User: How does this starting nanobody sit on its target, 4-oxalocrotonate tautomerase?

Target: MPIIQVKFATPAPVAPAPKAIAETVVRLTAEILRKRPDLTAVTIDEVPATHWFVAGPSLAEQGKASFFLDIKIVDGTNTKDEKAAYVAAIFAAMADLLGDLHPESYVYVHDVRAEAYGFGGRTQEHRYIAGRLSQAA

Nanobody: QVQLQESGGGLVQAGGSLRLSCAGSGRTLSDFMVAWFRQAPGKEREFVSSILRIGNITVYRDSVKGRFTIARDNAANAVYLQMNSLKPEDTAVYYCAARESRSNKAYWGQGTQVTVSS

Here is the predicted structure of the unmutated complex.
Amino acid sequence: MPIIQVKFATPAPVAPAPKAIAETVVRLTAEILRKRPDLTAVTIDEVPATHWFVAGPSLAEQGKASFFLDIKIVDGTNTKDEKAAYVAAIFAAMADLLGDLHPESYVYVHDVRAEAYGFGGRTQEHRYIAGRLSQAA
Amino acid sequence: QVQLQESGGGLVQAGGSLRLSCAGSGRTLSDFMVAWFRQAPGKEREFVSSILRIGNITVYRDSVKGRFTIARDNAANAVYLQMNSLKPEDTAVYYCAARESRSNKAYWGQGTQVTVSS
């Protein structure tokens, strides 16, 4: 059940609605990584383009937008091909939303051990085992 | 370079429906993110709805969600905005805009008037 963090910057005076970004990200996470939308959390932070630097100059100086997306998933639940498709699709969708992206805009897919990751006070390993025991009974 | 032409506006009573069309020429709209904006007199232009190029993902302003539906018709090279349960607050000039992926260049139509009377 992924947690997703998105930071973005644009030199334009009006930023895209955070809800537009969140809905897009949740849909791509469901379609490509096969994660349940009702169990996907997204936080979105806008960073001033004057405070985001790539290769020296700020994004404001370059007239470019950028983002990074950090997603955590349980290790072994997605293939490298699914991750590659997700990285490409997120970049393309953010280009639709933000416009002229700096090519150094990042998508981080973190495989996390099931015992080191959880929500609602339980590890993902606990939830996996409880589900297997319920089905086996 | 794409040219956009809106149509389908008009006068309608509250609770009625209209369907706006954004017809593209010169280029195929399937290569573009397309959005609808509206502007009432004396107000800033505001976002209404968009349809992304990737996956045809649709986005709506909260005040129109559930009442308005955006859709592409690639065969007609057009994008439509179906507007149901119209309210006087929806009265505005509606504009379509198109933008290519990885570009800041936006193309705008001339606008179509929608007037909702009570």
């Amino acid at each position: 059940m992924p947690i997703i963090q998105v930071k973005f910057a644009t030199p334009a005076p009006v930023a895209p609605a955070p809800k537009a970004i969140a809905e897009t990200v949740v849909r791509l996470t469901a379609e490509i990584l096969r994660k349940r939308p009702d169990l996907t959390a997204v936080t979105i932070d806008e960073v001033p383009a004057t405070h985001w630097f790539v290769a020296g100059p700020s994004l404001a100086e370059q007239g470019k937008a950028s983002f990074f997306l950090d997603i955590k998933i349980v290790d072994g639940t997605n293939t490298k091909d699914e991750k590659a498709a997700y990285v490409a699709a997120i970049f393309a969708a953010m280009a639709d939303l933000l416009g002229d992206l700096h090519p150094e805009s990042y998508v981080y897919v973190h495989d996390v051990r099931a015992e080191a990751y959880g929500f609602g006070g339980r590890t993902q390993e606990h939830r996996y085992i409880a589900g297997r025991l319920s089905q086996a009974a | 370079q794409v040219q956009l032409q809106e149509s389908g506006g008009g006068l309608v009573q509250a609770g009625g429906s209209l369907r706006l069309s954004c017809a593209g020429s010169g280029r195929t709209l399937s290569d573009f993110m397309v959005a609808w904006f509206r502007q009432a007199p004396g107000k800033e232009r505001e976002f209404v709805s968009s349809i992304l190029r990737i996956g045809n993902i649709t986005v709506y302003r909260d005040s129109v969600k559930g009442r308005f539906t955006i859709a592409r018709d690639n065969a007609a090279n057009a994008v439509y905005l179906q507007m149901n349960s119209l309210k006087p607050e929806d009265t505005a000039v509606y504009y379509c805009a198109a933008r290519e992926s990885r570009s800041n260049k936006a193309y705008w139509g001339q606008g179509t008037q929608v007037t909702v009377s009570s």

Advisor: Its CDR2 lies across two target helices, with Ile54 against Ala92 and Ala93, and Ile57 against Thr24, Arg27 and Leu28. All three CDRs meet the target's Asp96, which forms a salt bridge with binder Arg53. Numbering is sequential along each chain, not by an antibody scheme. Every structure and binding effect here is computed, not measured.

User: Characterise the outcome of the nanobody mutations Met33Ala and Arg102Lys. Met33, in CDR1, touches target Asp96; Arg102, in CDR3, touches Phe91.

Advisor: Impaired predicted binding. The variant has no reliable placement, so contacts cannot explain the loss. The start remains the incumbent, our best so far.

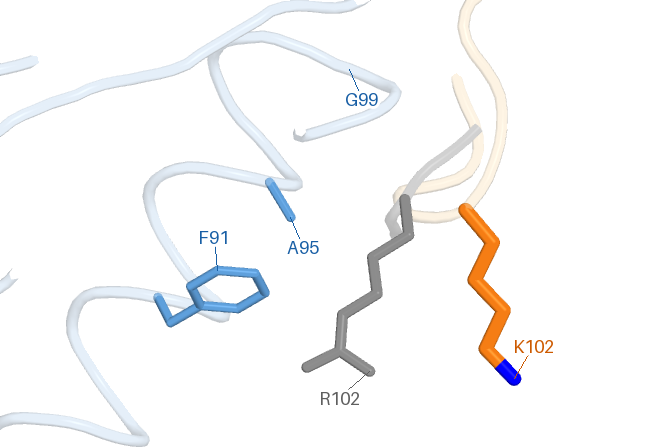
Arg102Lys near target Phe91, Ala95 and Gly99, with the old side chain gray, the new orange and the target blue. The close-ups each come from a single predicted structure, whose polar contacts are dashed; a bond that most other predictions lack is treated as absent in the text.

User: Real talk, are Ile54Val and Gly55Leu bad news? In CDR2, Ile54 contacts Ala92, Ala93 and Asp96, while Gly55 has no steady partner.

Advisor: No, predicted binding rises, making this the incumbent. Val54 keeps the alanine contacts, though not the backbone hydrogen bond to Asp96. Leu55 reaches target Leu28 and Glu31. Added hydrophobic contact plausibly helps, but neither mutation is isolated.

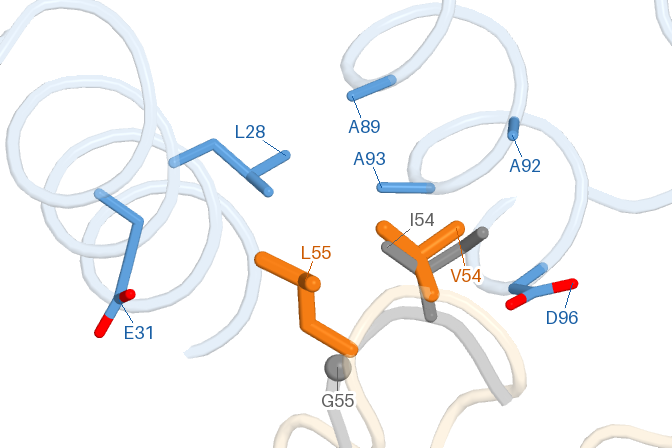
Ile54Val and Gly55Leu with target Leu28, Glu31, Ala92 and Ala93.

User: Met33Val with Asn104Arg: keep or toss? Met33 rests against Asp96, and Asn104, in CDR3, hydrogen-bonds to the target's Asp100 backbone.

Advisor: Keep both; modelled binding improves. Val33 still touches Asp96. Arg104 forms a salt bridge with Asp100, touches Pro11 and Gly99, and bonds to Gly63's backbone. Binder Val54 and Ser101 also gain hydrogen bonds to Asp96. A long, positive side chain seems to suit these target loops, though the pair shares the credit.

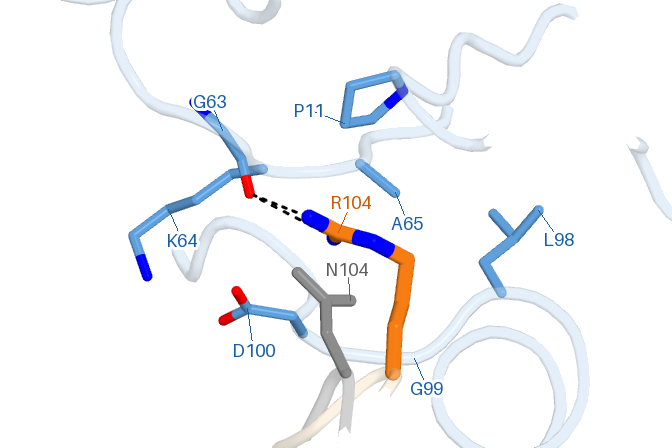
Asn104Arg among target Pro11, Gly63, Gly99 and Asp100.

User: What is the outcome of Leu52Pro with Arg104Ser? Leu52, in CDR2, lies against Asp96 and Leu97; Arg104 spans those loops.

Advisor: Greatly impaired predicted binding, with no dependable pose. Proline may distort CDR2, and serine lacks arginine's reach, but both explanations are guesses.

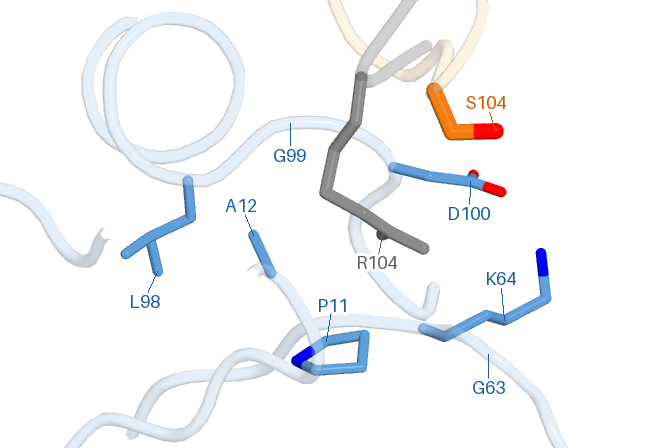
Arg104Ser near target Pro11, Gly63 and Asp100.

User: Is Arg99Leu bad news? This CDR3 arginine hydrogen-bonds to the backbone of target Asp96.

Advisor: Yes, predicted binding suffers badly. Leu99 finds no steady partner, binder Ser101 loses Ala95 and Asp96, and Arg104 loses Gly63. Leucine's side chain cannot donate a hydrogen bond, and that bond may steady the whole loop.

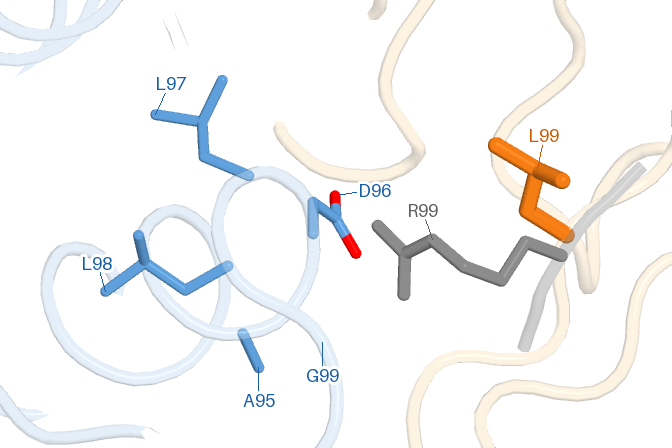
Arg99Leu beside target Ala95, Asp96 and Leu97.

User: Val54Tyr with Arg104Asn: keep or toss? Val54 touches Ala92, Ala93 and Asp96; Arg104 pairs with Asp100.

Advisor: Toss; computed binding worsens. Tyr54 reaches Leu28 and Ala89 but leaves Ala93, while binder Leu55 loses Leu28 and Glu31. Asn104 has only a bond to Asp100's backbone. The ring may crowd out its neighbour, although the lost salt bridge could also matter.

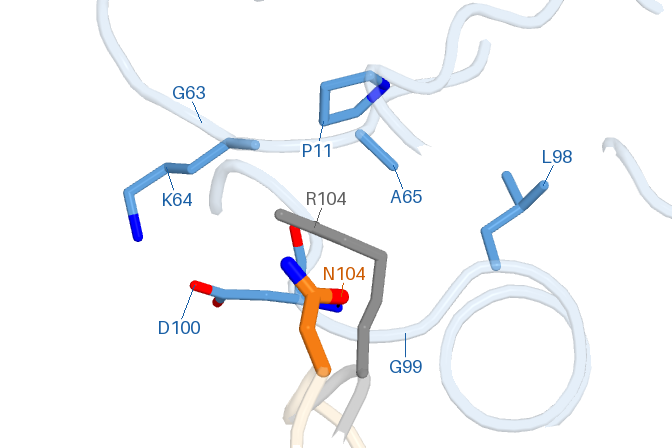
Arg104Asn near target Gly63, Gly99 and Asp100.

User: Characterise Val33Ala with Arg102Tyr. Val33 contacts Asp96, and Arg102 now only grazes Asp100.

Advisor: Sharply impaired binding is predicted. Ala33 still meets Asp96 and Tyr102 gains Phe91 and Ala95, but binder Leu52 loses Leu97 and Val54 loses its bond to Asp96. Either mutation might shift CDR2's seating.

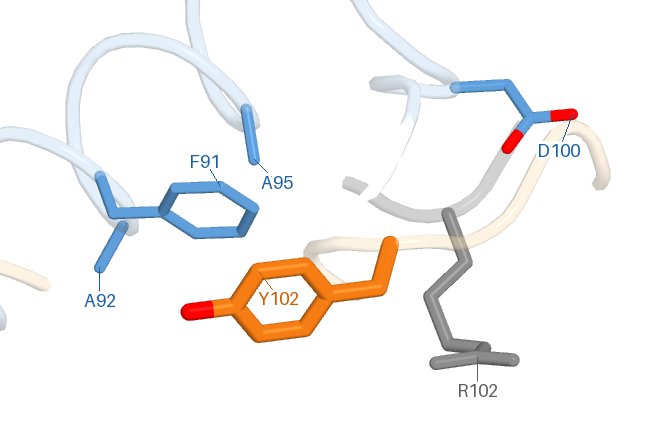
Arg102Tyr with target Phe91, Ala95 and Asp100.

User: Honestly, is Arg99Ser bad news? It replaces the arginine bonded to Asp96's backbone with a small polar residue.

Advisor: Yes, modelled binding drops steeply. Ser99 makes no lasting contact, and Ser101 loses its Asp96 bond. Arg104 gains target Thr10 but loses Gly63 and Gly99. Polarity alone appears insufficient without arginine's length or charge.

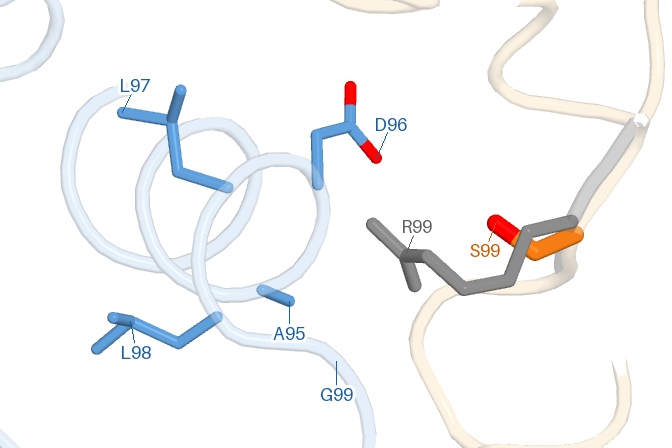
Arg99Ser beside target Ala95, Asp96 and Gly99.

User: Keep or toss Val54Leu with Ser103Tyr? Val54 sits on Ala92 and Ala93; Ser103, in CDR3, just brushes Gly99 and Asp100.

Advisor: Toss; predicted binding is far worse, and the pose is uncertain. Both side chains grow, so crowding is possible, but there are no trustworthy contacts to check.

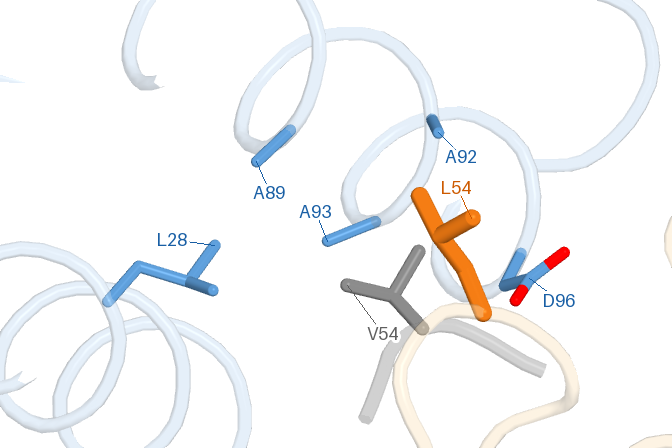
Val54Leu near target Leu28, Ala92 and Ala93.

User: How do Leu52Phe and Val54Ile fare? Leu52 meets Asp96 and Leu97, and Val54 meets the alanines on that helix.

Advisor: Predicted binding is severely impaired, with no credible docking. The start accommodates Ile54, which casts suspicion on the bulky phenylalanine, though the surrounding residues have since changed.

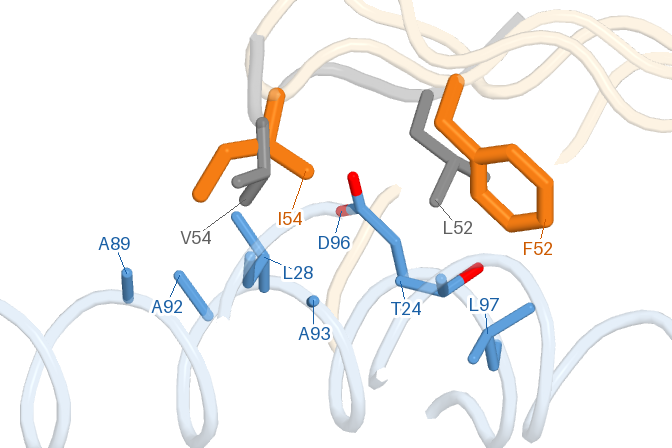
Leu52Phe and Val54Ile with target Ala92, Ala93, Asp96 and Leu97.

User: Are Arg99Asn and Ser101Ala bad news? Both binder residues hydrogen-bond to Asp96, and Ser101 also contacts Ala95 and Asp100.

Advisor: Yes, computed binding suffers heavily. Asn99 has no stable partner. Ala101 retains Ala95 and the backbone bond to Asp100, but has no hydroxyl for Asp96. Losing Arg99 could be enough, so serine's contribution stays unclear.

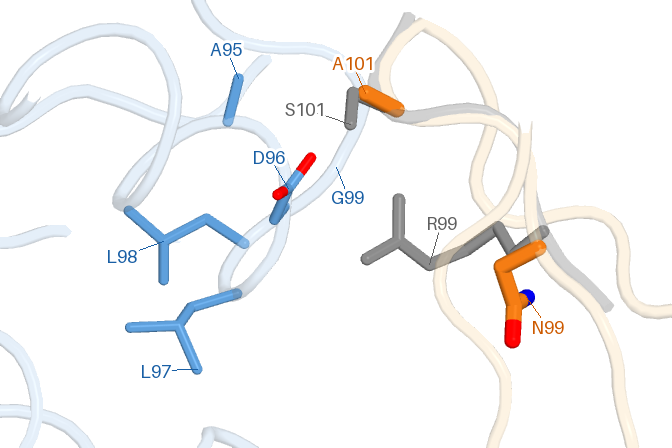
Arg99Asn and Ser101Ala near target Ala95, Asp96 and Gly99.

User: Leu52Met with Arg104Tyr: keep or toss? Leu52 touches Asp96 and Leu97; Arg104 contacts Pro11, Gly63, Gly99 and Asp100.

Advisor: Toss; expected binding worsens. Met52 adds Thr24 and Ala93, and Tyr104 adds Ala12 and a bond to Ala65's backbone. However, the Asp100 salt bridge goes, and binder Ser101 loses Ala95 and Asp100. Broader contact apparently fails to offset those losses.

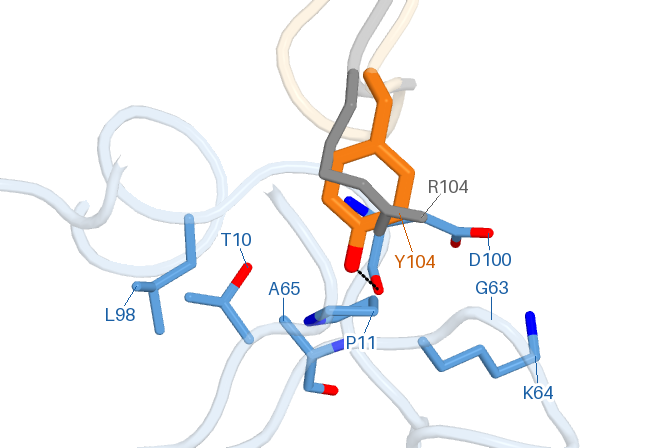
Arg104Tyr among target Pro11, Ala65 and Asp100.

User: Characterise Ala106Tyr, at a CDR3 position with no steady target contact.

Advisor: Improved predicted binding, so it joins the incumbent. Tyr106 has no steady contact either, but Arg104 gains a bond to Asp100's backbone. The ring may support the loop's shape; direct contacts don't explain the gain.

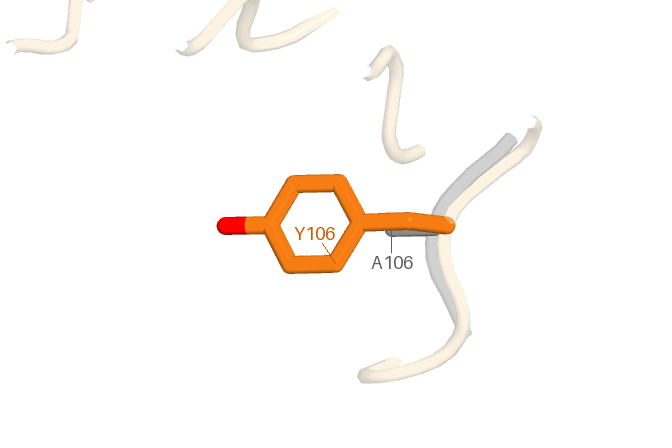
Ala106Tyr, with no target residue close enough to draw.

User: Frankly, are Leu55Gly and Asn56Asp bad news? Leu55 touches Leu28 and Glu31, and its backbone now bonds to Arg27, which Asn56 only skims.

Advisor: Yes, modelled binding suffers. Gly55 keeps the backbone bond but loses Leu28 and Glu31, and Asp56 forms no salt bridge with Arg27. Arg104's new bond also goes. This fits a useful role for leucine's side chain, without isolating it.

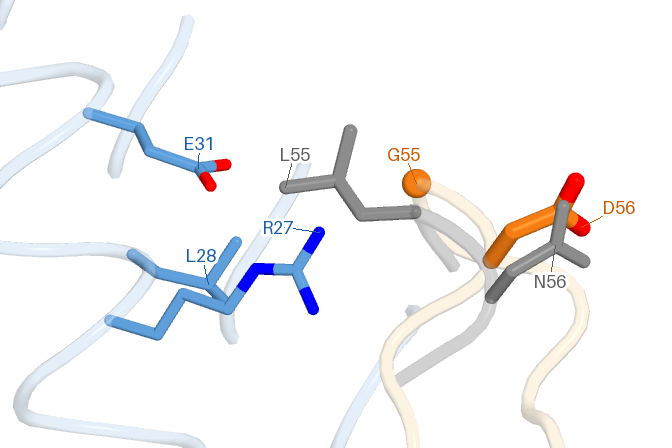
Leu55Gly and Asn56Asp beside target Arg27, Leu28 and Glu31.

User: Arg102Asn with Arg104Asn: keep or toss? Arg102 grazes Asp100, while Arg104 pairs with it and contacts Pro11, Gly63, Leu98 and Gly99.

Advisor: Either; predicted binding is about the same, so the incumbent stays. Asn102 and Asn104 bond to the backbones of target Leu101 and Asp100 respectively. Arg99 gains a bond to Ala95's backbone, while Ser101 loses Ala95 and Asp100. The new bonds may compensate, so Arg104 looks replaceable in this setting.

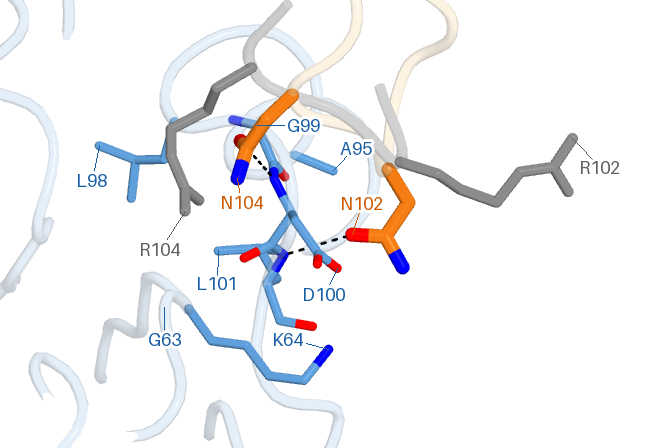
Arg102Asn and Arg104Asn near target Gly99, Asp100 and Leu101.

User: What comes of Phe32Tyr with Arg102Asp? Phe32, in CDR1, has no regular partner, and Arg102 hardly reaches Asp100.

Advisor: Essentially unchanged predicted binding, and neither is carried forward. Tyr32 stays clear and Asp102 remains marginal, though Arg104 loses its bond to Asp100's backbone. Both positions are probably peripheral enough to tolerate these swaps.

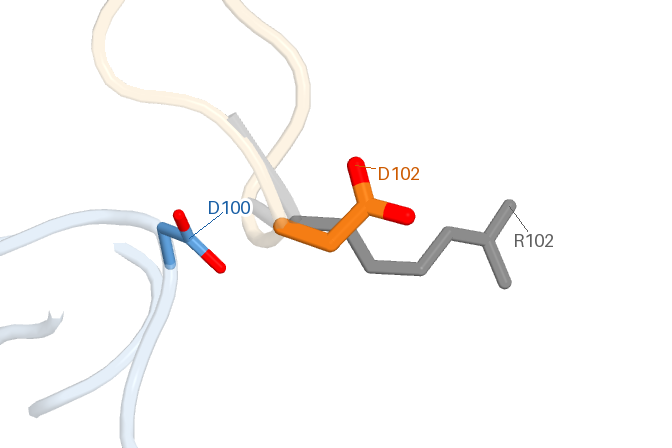
Arg102Asp near target Asp100.

User: Are Val54Ile and Ile57Asp bad news? Val54 contacts Ala92, Ala93 and Asp96; Ile57 rests on Thr24, Arg27 and Leu28.

Advisor: Yes, predicted binding falls sharply. Ile54 trades Ala92 for Ala89. Asp57 gains a salt bridge with Arg27 and a hydrogen bond to Thr24, but leaves Leu28, and Leu55 loses its Arg27 bond. A charge may be a poor substitute for hydrophobic cover here, though Ile54 could contribute.

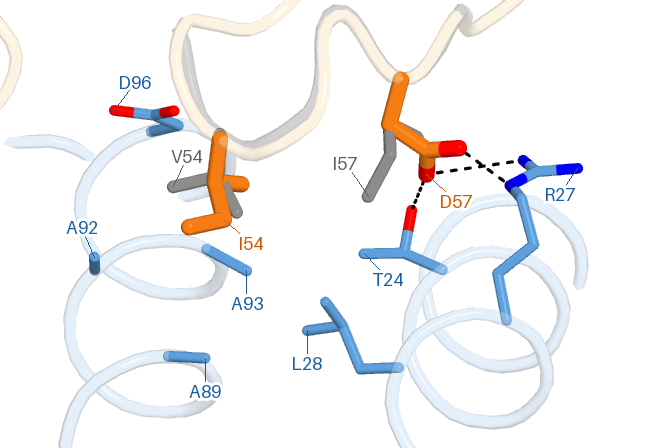
Val54Ile and Ile57Asp with target Thr24, Arg27, Leu28 and Ala93.

User: Which design comes out best?

Advisor: The one carrying Met33Val, Ile54Val, Gly55Leu, Asn104Arg and Ala106Tyr. Its predicted binding is far better than the start's, and its modelled interface is confident.

Final sequence: QVQLQESGGGLVQAGGSLRLSCAGSGRTLSDFVVAWFRQAPGKEREFVSSILRVLNITVYRDSVKGRFTIARDNAANAVYLQMNSLKPEDTAVYYCAARESRSRKYYWGQGTQVTVSS

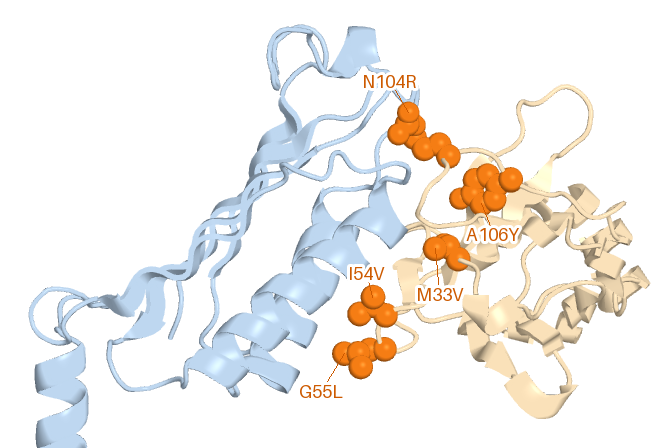
The final complex, with the target pale blue, the binder pale orange and side chains that differ from the start as orange spheres.

User: So what does this target want from a binder?

Advisor: The predictions favor surrounding target Asp96 with binder Val33, Leu52, Arg53, Val54, Arg99 and Ser101. Arg53 supplies the salt bridge, while Arg99 bonds to the backbone and is the clearest requirement: leucine and serine each fail there on their own.

Across the helices, they favor aliphatic CDR2 side chains: Leu52 against Leu97, compact Val54 against Ala92 and Ala93, and Leu55 and Ile57 over Leu28. At the target's Asp100 loop, they favor a hydrogen-bond donor at binder position 104, arginine or, alongside Asn102, asparagine. Tyr106 appears to help indirectly.

They argue against replacing Arg99 and, less certainly because those mutations come in pairs, against alanine at 33, proline or larger side chains at 52, extra bulk at 54, glycine at 55 and aspartate at 57. New contacts that cost established ones tend to lower predicted binding.